Target: OmpR/PhoB-type domain-containing protein, from Bacteria
Target sequence: MGFVGADATLPLELTGPHRGLRIDQAARRVFIGGHELIPPLSVAQYRLLELLLDHEGEVVSRDAIVEAVWPEEAAMGVSEQAIDALVRRLRERISAVDPDHRYIVTVRGHGFRLENR
Starting antibody Fv, VH then VL, each chain numbered sequentially from its first residue: VH: QVQLVQSGAEVKETGESLNISCKVSGNSSTSGPISWVRQMPGNGLEWMGRIYLRTGITNYRPSFQGHVTISADKSTSTAYLQWRSLKASDTAMYYCARLPRGIIIGSGGNSGSTIWGQGTMVTVSS VL: EIVMTQSPLTLPVTPGAPASISCRSSQSLLLRFGKSSLDWYLQKPGQSPQLLIYLVSNRASGVPDRFSGSGSGTDFTLKISRVEAEDVGVYYCMQSLRRPDFGQGTRLEIK

Computed backbone of the complex, before any changes:
């Protein structure tokens, strides 16, 4: 468990009204249940998370992920494997803090959806 | 149910500034962007740009970049369309809307994730 | 920017007759999951636009089944099986792949 981002000494924060995933956009800081995710997400991971939060409850397609994360000139060359790897890395960062909830749900054949606590 | 409520009609002169608004009201968690759409008299619809209320991220159609400013106040769930110096060619109906994006698939809103404001008529005389 | 070209621009129709509106895009609208990012709107006189069809062929809530959409890639069609007086207005196709682009509009008129 390479988890270094959140202070796990306060488990009650995972059970209260602030138990879900949140962003402080001014500071580019990410919290799960009051625990800050440290070290910060990569730029790509952060952009993916922002996209998912901006469309919470909706299915974000792979096309949407490419648009949000990669520059337009690189978009045609982005493989399915690169997209899937990015999603996997973000999932790993989140699950290291809150392993009991699946925040990013795969919708087979369509994309991904954020299901926040 | 979510509504987009726009500010009232404006009659202005060339060179004046203008700020029109679009307020999200109702019981919505504010997902997805607010777009601005222009319709000049007797003409079709033109997408101008959009803003995500939560992040402030904007995208503009290049022909409108630099001519208008799209902004938002997320504390009031309001998007704005602003001109520093109006031209007579800015005379048009302006709509705000939540438009579906083909790359986002969801059950937002009632009828396929699209909601339109009532429109703001802007008349600019020289 | 994707150029969206509609035809015809004006469509006079006898009540009860079928109608067909074409929309062509300058680039493919095909998405990685196999659908095309093309929607149809109707703007009735004096009203805001309203969604008729999304993702080529899905009717929005409350849209009568006499409206249907078809096509893929760059060529799309909206059909009305029997035109009624309430169908008068301007029909727009819109691509929503990245930044939206509307077609020029097709004015449907009763003759």
């Amino acid at each position: 468990m390479g988890f270094v981002g959140a202070d796990a000494t306060l488990p009650l924060e995972l059970t209260g009204p602030h138990r879900g995933l949140r962003i402080d956009q001014a500071a580019r800081r990410v919290f799960i249940g009051g625990h800050e995710l440290i070290p910060p997400l990569s730029v790509a991971q952060y952009r993916l998370l922002e996209l998912l939060l901006d469309h919470e409850g909706e299915v974000v397609s792979r096309d949407a992920i490419v648009e949000a994360v990669w520059p337009e000139e690189a978009a045609m060359g982005v493989s399915e494997q690169a997209i899937d790897a990015l999603v996997r890395r973000l999932r790993e960062r989140i699950s290291a803090v809150d392993p009991d909830h699946r925040y990013i749900v795969t919708v087979r054949g369509h994309g991904f959806r954020l299901e926040n606590r | 149910q979510v509504q987009l409520v726009q500010s009232g009609a404006e009659v202005k002169e060339t060179g004046e500034s203008l700020n029109i608004s679009c307020k999200v009201s109702g019981n919505s968690s504010t997902s997805g962007p607010i777009s601005w759409v222009r319709q000049m008299p007797g003409n079709g619809l033109e997408w101008m740009g959009r803003i995500y209320l939560r992040t402030g991220i904007t995208n503009y159609r290049p022909s409108f970049q630099g001519h208008v400013t799209i902004s938002a106040d997320k504390s009031t769930s309001t998007a704005y369309l602003q001109w520093r110096s109006l031209k007579a060619s800015d005379t048009a109906m302006y709509y705000c809307a939540r438009l579906p994006r083909g790359i986002i698939i969801g059950s937002g809103g009632n009828s396929g994730s699209t909601i339109w404001g009532q429109g703001t008529m802007v008349t600019v005389s020289s | 920017e994707i150029v969206m070209t509609q035809s015809p621009l004006t469509l006079p129709v006898t009540p009860g007759a079928p109608a067909s509106i074409s929309c062509r895009s300058s680039q493919s609208l095909l998405l990685r999951f196999g659908k095309s990012s093309l929607d149809w709107y109707l703007q009735k006189p004096g009203q805001s636009p309203q969604l008729l069809i999304y993702l080529v062929s899905n009717r929005a809530s409350g849209v009568p089944d006499r409206f249907s959409g078809s096509g893929s890639g760059t060529d799309f069609t909206l059909k009305i099986s029997r035109v009624e007086a309430e169908d008068v207005g301007v029909y727009y196709c819109m691509q929503s792949l990245r930044r939206p682009d509307f077609g020029q509009g097709t004015r449907l008129e009763i003759k």
No binding was measured for any of these antibodies: the structures and the outcomes alike are computed predictions.

Trial 1 combined three substitutions in the CDR-H3 loop of VH: Ile103 to Arg, Gly106 to Ser and Gly108 to Arg. Predicted binding was greatly reduced, and the starting template was kept. In that template, Ile103 formed backbone hydrogen bonds with target Ser61 and packed against Asp63 and Ala64. Gly106 only grazed Glu58, and Gly108 had no steady contact. The triple variant could not be placed reliably on the target, so its contacts cannot explain the fall or divide it among the three changes.

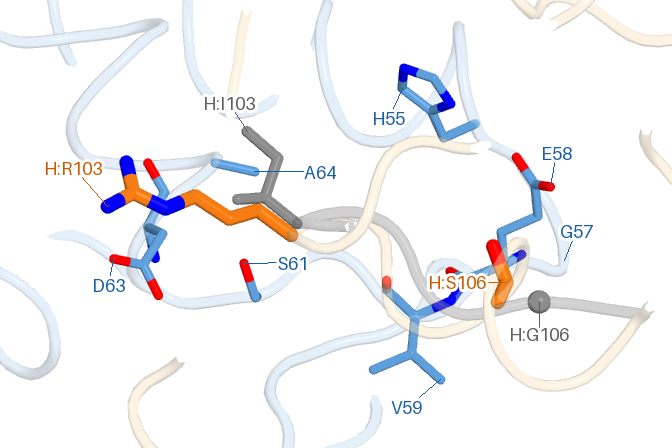
Close-up of VH Ile103 to Arg and Gly106 to Ser laid onto the earlier design's pose, with old side chains in gray, new ones in orange and target residues, including Glu58, Ser61 and Asp63, in blue. Dashes in these pictures mark polar contacts in a single prediction; some don't hold up in repeat predictions, and the text doesn't count them.

Trial 2 made the VH substitution Ile103 to Arg alone. It was a poorer predicted binder than the template, which stayed in place. Arg103 kept the backbone hydrogen bonds to Ser61 and the packing on Asp63 and Ala64, and added a salt bridge with Glu67. In VL, however, Arg32 no longer packed on Arg62 and Asp63, and Phe33 no longer packed on Ser61. The new charge pair may not have repaid those losses.

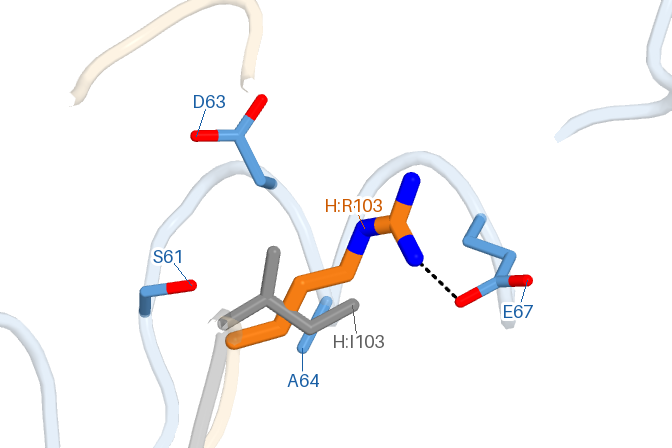
Close-up of VH Ile103 to Arg with target residues Ser61, Asp63, Ala64 and Glu67.

Trial 3 changed VH Pro33, in CDR-H1, to Ser. Predicted binding improved, and this design became the template. Pro33 had made only a slight contact with His55, and Ser33 made no steady one. The gains lay elsewhere: the backbone of VH Thr55 formed a hydrogen bond to Asp54, and VL Arg98 packed on Glu72. Any benefit was therefore probably indirect, perhaps because serine is less rigid than proline.

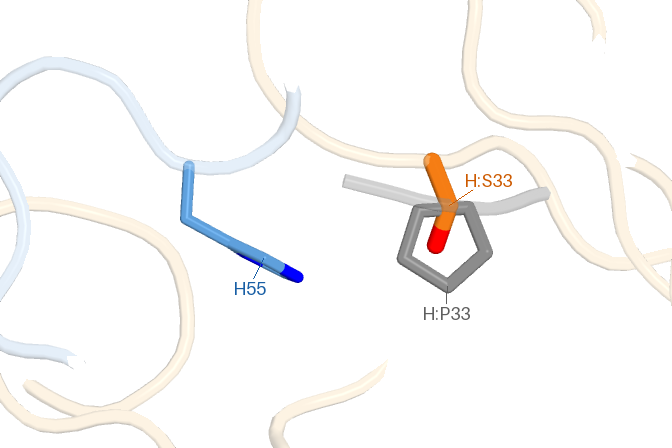
Close-up of VH Pro33 to Ser with target residue His55.

Trial 4 combined three VH substitutions: Gly32 to Arg in CDR-H1, with Ile104 to Leu and Ile105 to Asn in CDR-H3. The variant was computed to be strongly unfavorable, and the template was retained. Gly32 had shared a backbone hydrogen bond with Asp54. Ile104 had packed on His55, Glu58 and Val60, while Ile105 had packed on Val59 and His110 and paired with Val59 through its backbone. No dependable pose was obtained for the variant. The bulk of arginine in place of glycine may have been hard to fit, but the trial does not separate the three changes.

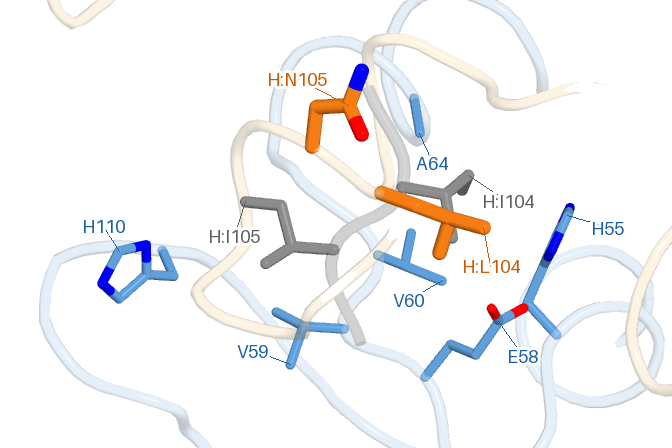
Close-up of VH Ile104 to Leu and Ile105 to Asn laid onto the earlier design's pose, with target residues including His55, Val59, Val60 and His110.

Trial 5 changed VL Phe33, in CDR-L1, to Tyr. Predicted affinity rose, and the substitution was carried forward. Phe33 had packed on Ser61; Tyr33 did so too and also reached His110. Tyrosine keeps the aromatic ring and adds a hydroxyl, a polarity that may suit this mixed surface.

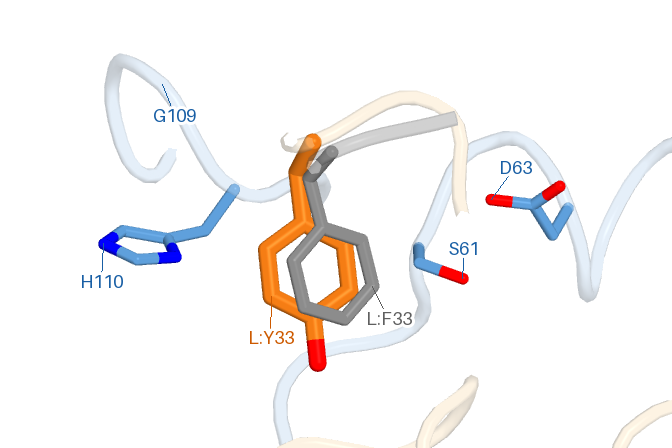
Close-up of VL Phe33 to Tyr with target residues Ser61, Asp63, Gly109 and His110.

Trial 6 combined three CDR-H3 substitutions in VH: Arg101 to Asn, Ile103 to Trp and Gly106 to Ser. Predicted affinity fell sharply, and the template was unchanged. Arg101 had formed a salt bridge with Glu67, whereas Asn101 had no steady contact. Trp103 kept the contacts of Ile103 and added packing on Glu67, and Ser106 hydrogen-bonded with Glu58. VL Arg98 gained a salt bridge with Glu67 but lost its packing on Glu72. Losing the positive charge at VH 101 is one plausible cause, though the contacts alone do not account for so large a drop.

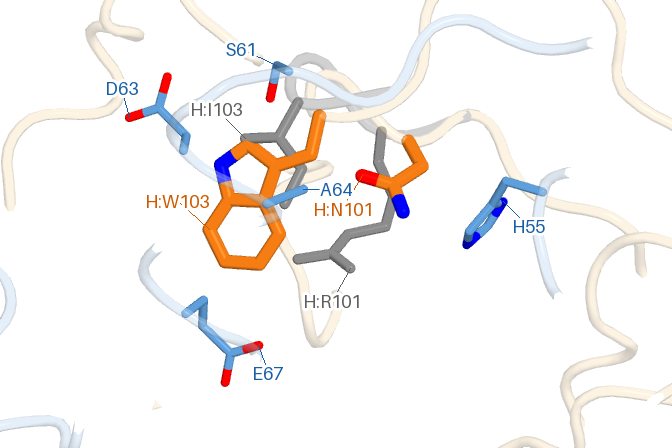
Close-up of VH Ile103 to Trp and Arg101 to Asn with target residues His55, Ser61, Asp63, Ala64 and Glu67.

Trial 7 joined Gly106 to His in CDR-H3 of VH with Leu31 to Phe and Tyr33 to Lys in CDR-L1 of VL. The result was a much poorer predicted binder, so the template stood. His106 packed on Glu58, and Phe31 extended the packing of Leu31 on Asp63 to Val66 and Glu67. Lys33, by contrast, gave up the packing of Tyr33 on Ser61 and His110 for a faint contact with Glu80. In VH, Ile103 also lost a backbone hydrogen bond with Ser61. The missing aromatic ring at VL 33 may have contributed, but its share cannot be isolated.

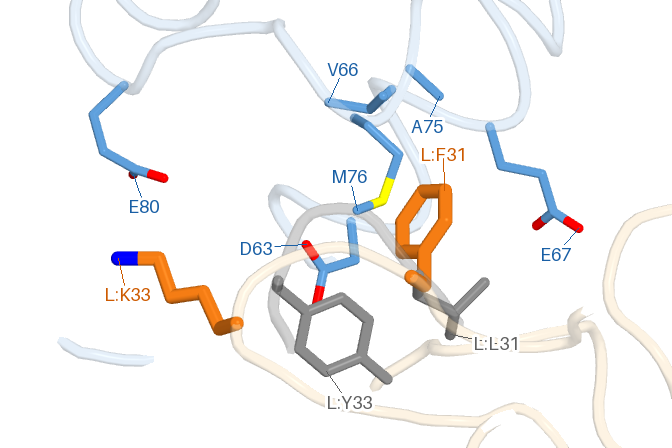
Close-up of VL Leu31 to Phe and Tyr33 to Lys, the old binder laid onto the new pose, with target residues including Asp63, Val66, Glu67 and Glu80.

Trial 8 combined Arg54 to Asn and Ile57 to His, both in CDR-H2 of VH, with Leu97 to Arg in CDR-L3 of VL. Together they were computed to be favorable, and all three entered the template. Arg54 had hydrogen-bonded to the backbone of Leu53, packed on that residue and formed a salt bridge with Glu56. Asn54 kept the backbone contact and replaced the salt bridge with a hydrogen bond to Glu56. Ile57 had packed on Glu50; His57 added packing and a hydrogen bond with Asp54. Arg97 lightly touched Asp63 as well as Glu67, which Leu97 had already grazed. More polar side chains at VH 57 and VL 97 plausibly suited these acidic neighbors, although the three effects remain unseparated.

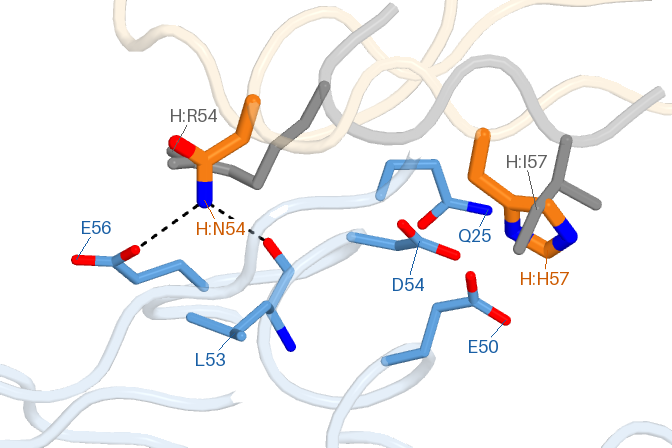
Close-up of VH Arg54 to Asn and Ile57 to His with target residues Gln25, Glu50, Leu53, Asp54 and Glu56.

Trial 9 changed VH Asn110, in CDR-H3, to Ser. Predicted binding was unchanged, and the template was kept. Neither side chain had a steady target contact, which fits the flat result. VH Ile105 did lose its packing on His110, without visible cost.

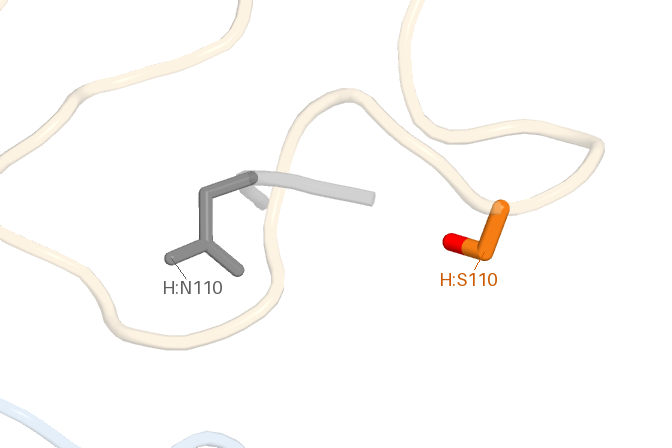
Close-up of VH Asn110 to Ser, the old binder laid onto the new pose, with no target residue near enough to be drawn.

Trial 10 changed VH Arg101, in CDR-H3, to Gly. Predicted binding was reduced, and the template remained as before. Arg101 made only a slight contact with His55 in this template, and Gly101 made none. VL Arg98 lost both its packing on Glu67 and its salt bridge with that residue, and VH His57 lost its packing on Asp54. VL Tyr33 regained packing on Ser61. Removing a positive charge near an acidic surface may have hurt, even without a strong direct contact.

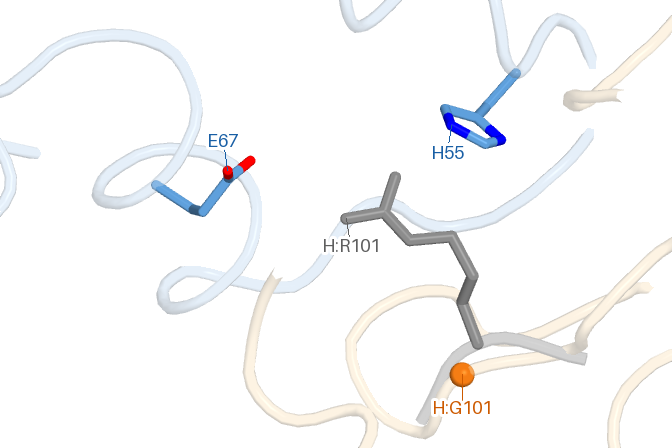
Close-up of VH Arg101 to Gly with target residues His55 and Glu67.

Trial 11 changed VL Arg97, in CDR-L3, to Lys. The variant was predicted to bind about as well as the template, which was not replaced. Both side chains lightly touched Asp63 and Glu67. Elsewhere, VH Arg50 gained a salt bridge with Glu67, while VH Ser31 and Asn54 lost hydrogen bonds around Glu56 and Glu58. The conserved positive charge probably explains the similarity.

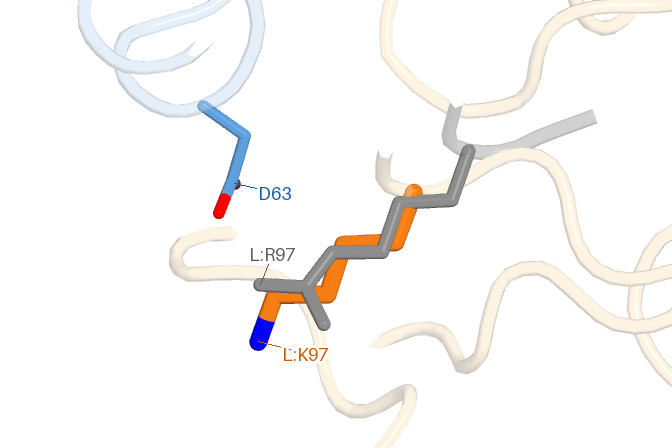
Close-up of VL Arg97 to Lys with target residue Asp63.

Trial 12 combined three VH substitutions: Tyr52 to Phe in CDR-H2, with Ile104 to Leu and Ile105 to Ser in CDR-H3. Predicted affinity neither rose nor fell appreciably, and the template stayed. Phe52 preserved the packing of Tyr52 on Asp54 and His55. Leu104 held His55, gave up Glu58 and Val60, and gained Ala64 together with backbone hydrogen bonds to Ser61. Ser105 lost the backbone pairing with Val59 and kept only light contacts there. VH Arg101 also gained a salt bridge with Glu58. Gains and losses may simply have balanced.

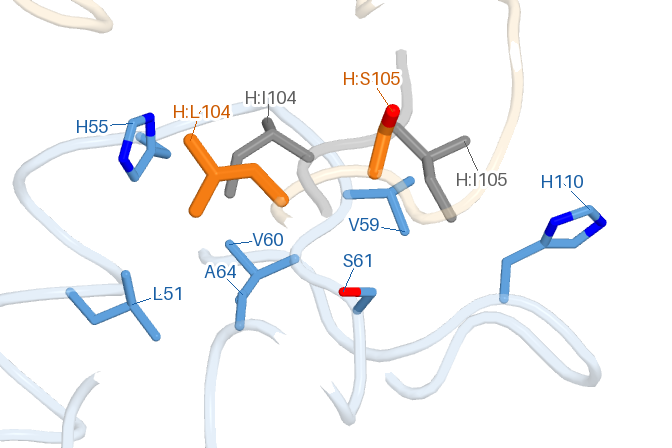
Close-up of VH Ile104 to Leu and Ile105 to Ser with target residues including His55, Val59, Ser61, Ala64 and His110.

Trial 13 joined His57 to Leu in CDR-H2 and Ile103 to Leu in CDR-H3 of VH with Arg97 to Leu in CDR-L3 of VL. Predicted binding was reduced by a large margin, and the template held. Leu57 still packed on Glu50 but lost the packing and hydrogen bond with Asp54. Leu103 kept the contacts of Ile103 and added Glu67. Leu97 no longer touched Asp63. Replacing polar or charged side chains with greasy ones beside acidic residues is a likely contributor, though no single change can be blamed.

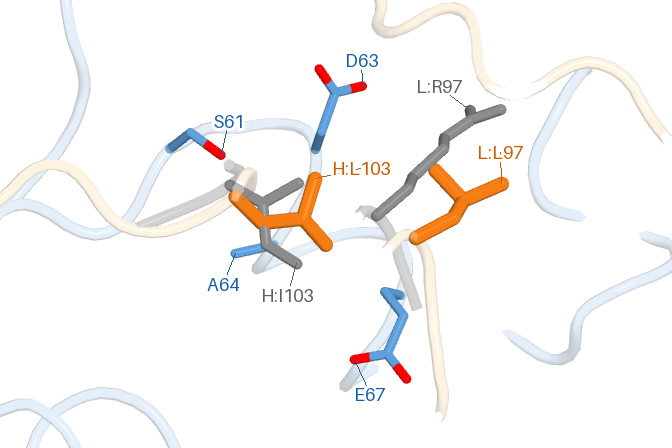
Close-up of VH Ile103 to Leu and VL Arg97 to Leu with target residues Ser61, Asp63, Ala64 and Glu67.

Trial 14 combined three VH substitutions: Thr30 to Arg in CDR-H1, with Ile103 to Tyr and Gly106 to Met in CDR-H3. The variant was a better predicted binder and became the template. Position 30 had no steady contact before or after. Tyr103 kept a backbone hydrogen bond to Ser61 and the packing on Asp63 and Ala64, and added Glu67. Gly106 had no steady contact, whereas Met106 paired with Val59 through its backbone and packed on Val59, Ser61 and His110. The added hydrophobic surface of methionine beside Val59 may have helped, but the trial does not isolate it.

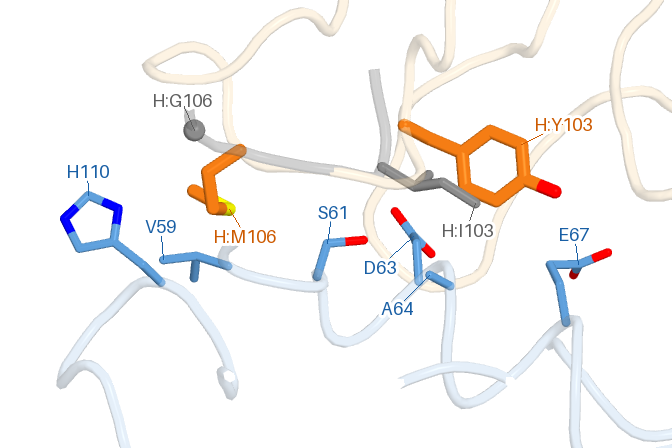
Close-up of VH Ile103 to Tyr and Gly106 to Met with target residues Val59, Ser61, Asp63, Ala64, Glu67 and His110.

Trial 15 joined Tyr52 to Arg in CDR-H2 of VH with Arg32 to Met and Tyr33 to Asp in CDR-L1 of VL. Predicted affinity dropped steeply, and the template was not replaced. Tyr52 had packed on Asp54. The side chain of Arg32 had hydrogen-bonded to the backbone of Met76 and Val78 and packed on Val66 and Met76. Tyr33 had packed on Arg62, Asp63, Glu80 and Ile83. No trustworthy pose emerged for the variant. An acidic Asp33 near Asp63 and Glu80 would be expected to suffer repulsion, but the other two changes may matter as much.

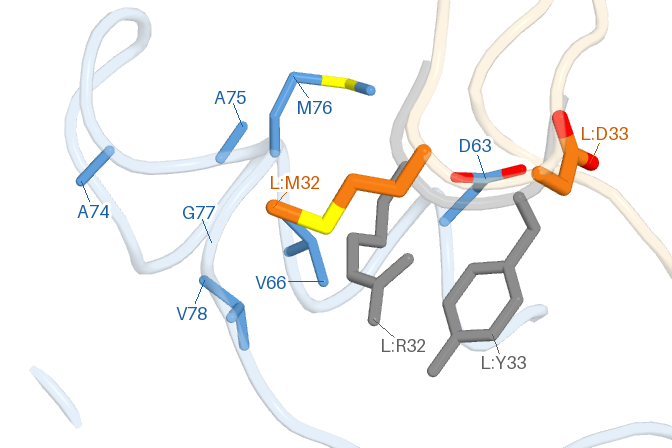
Close-up of VL Arg32 to Met and Tyr33 to Asp laid onto the earlier design's pose, with target residues including Asp63, Val66, Met76 and Val78.

The best design overall was the one from trial 14, a far better predicted binder than the starting antibody. It carried Thr30 to Arg, Pro33 to Ser, Arg54 to Asn, Ile57 to His, Ile103 to Tyr and Gly106 to Met in VH, and Phe33 to Tyr and Leu97 to Arg in VL.

Final design, VH then VL: VH: QVQLVQSGAEVKETGESLNISCKVSGNSSRSGSISWVRQMPGNGLEWMGRIYLNTGHTNYRPSFQGHVTISADKSTSTAYLQWRSLKASDTAMYYCARLPRGYIIMSGGNSGSTIWGQGTMVTVSS VL: EIVMTQSPLTLPVTPGAPASISCRSSQSLLLRYGKSSLDWYLQKPGQSPQLLIYLVSNRASGVPDRFSGSGSGTDFTLKISRVEAEDVGVYYCMQSRRRPDFGQGTRLEIK

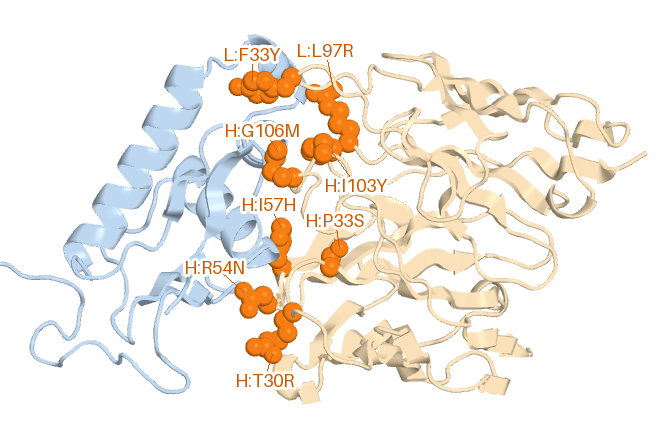
The whole final complex, with the target in pale blue, the binder in pale orange and the side chains that differ from the start as orange spheres.

Taken together, the predictions favored a binder that answered the target's acidic surface with positive and polar side chains while CDR-H3 held the 59 to 61 stretch through its backbone. Arginine at VH 101 had the clearest support, since glycine alone was worse there. At VL 97 arginine and lysine were equivalent, and the only trial that restored leucine, alongside other changes, fared much worse. VL Arg98 met Glu67 and Glu72 in the final model but was never varied. Polar residues at VH 54 and 57 suited the region of Asp54 and Glu56, with the evidence coming from combined changes. At VL 33 an aromatic residue was favored, tyrosine over phenylalanine; lysine and aspartate appeared only in much poorer combinations. At VH 103 arginine alone was unfavorable, and tyrosine appeared in an improved combination, but tryptophan and leucine sat in poor ones, so aromaticity or greasiness alone was no guarantee. Methionine at VH 106 was promising but untested by itself. The predictions advised against losing positive charge near Glu67 and, more tentatively, against placing acid near Asp63 and Glu80 or bulk at VH Gly32.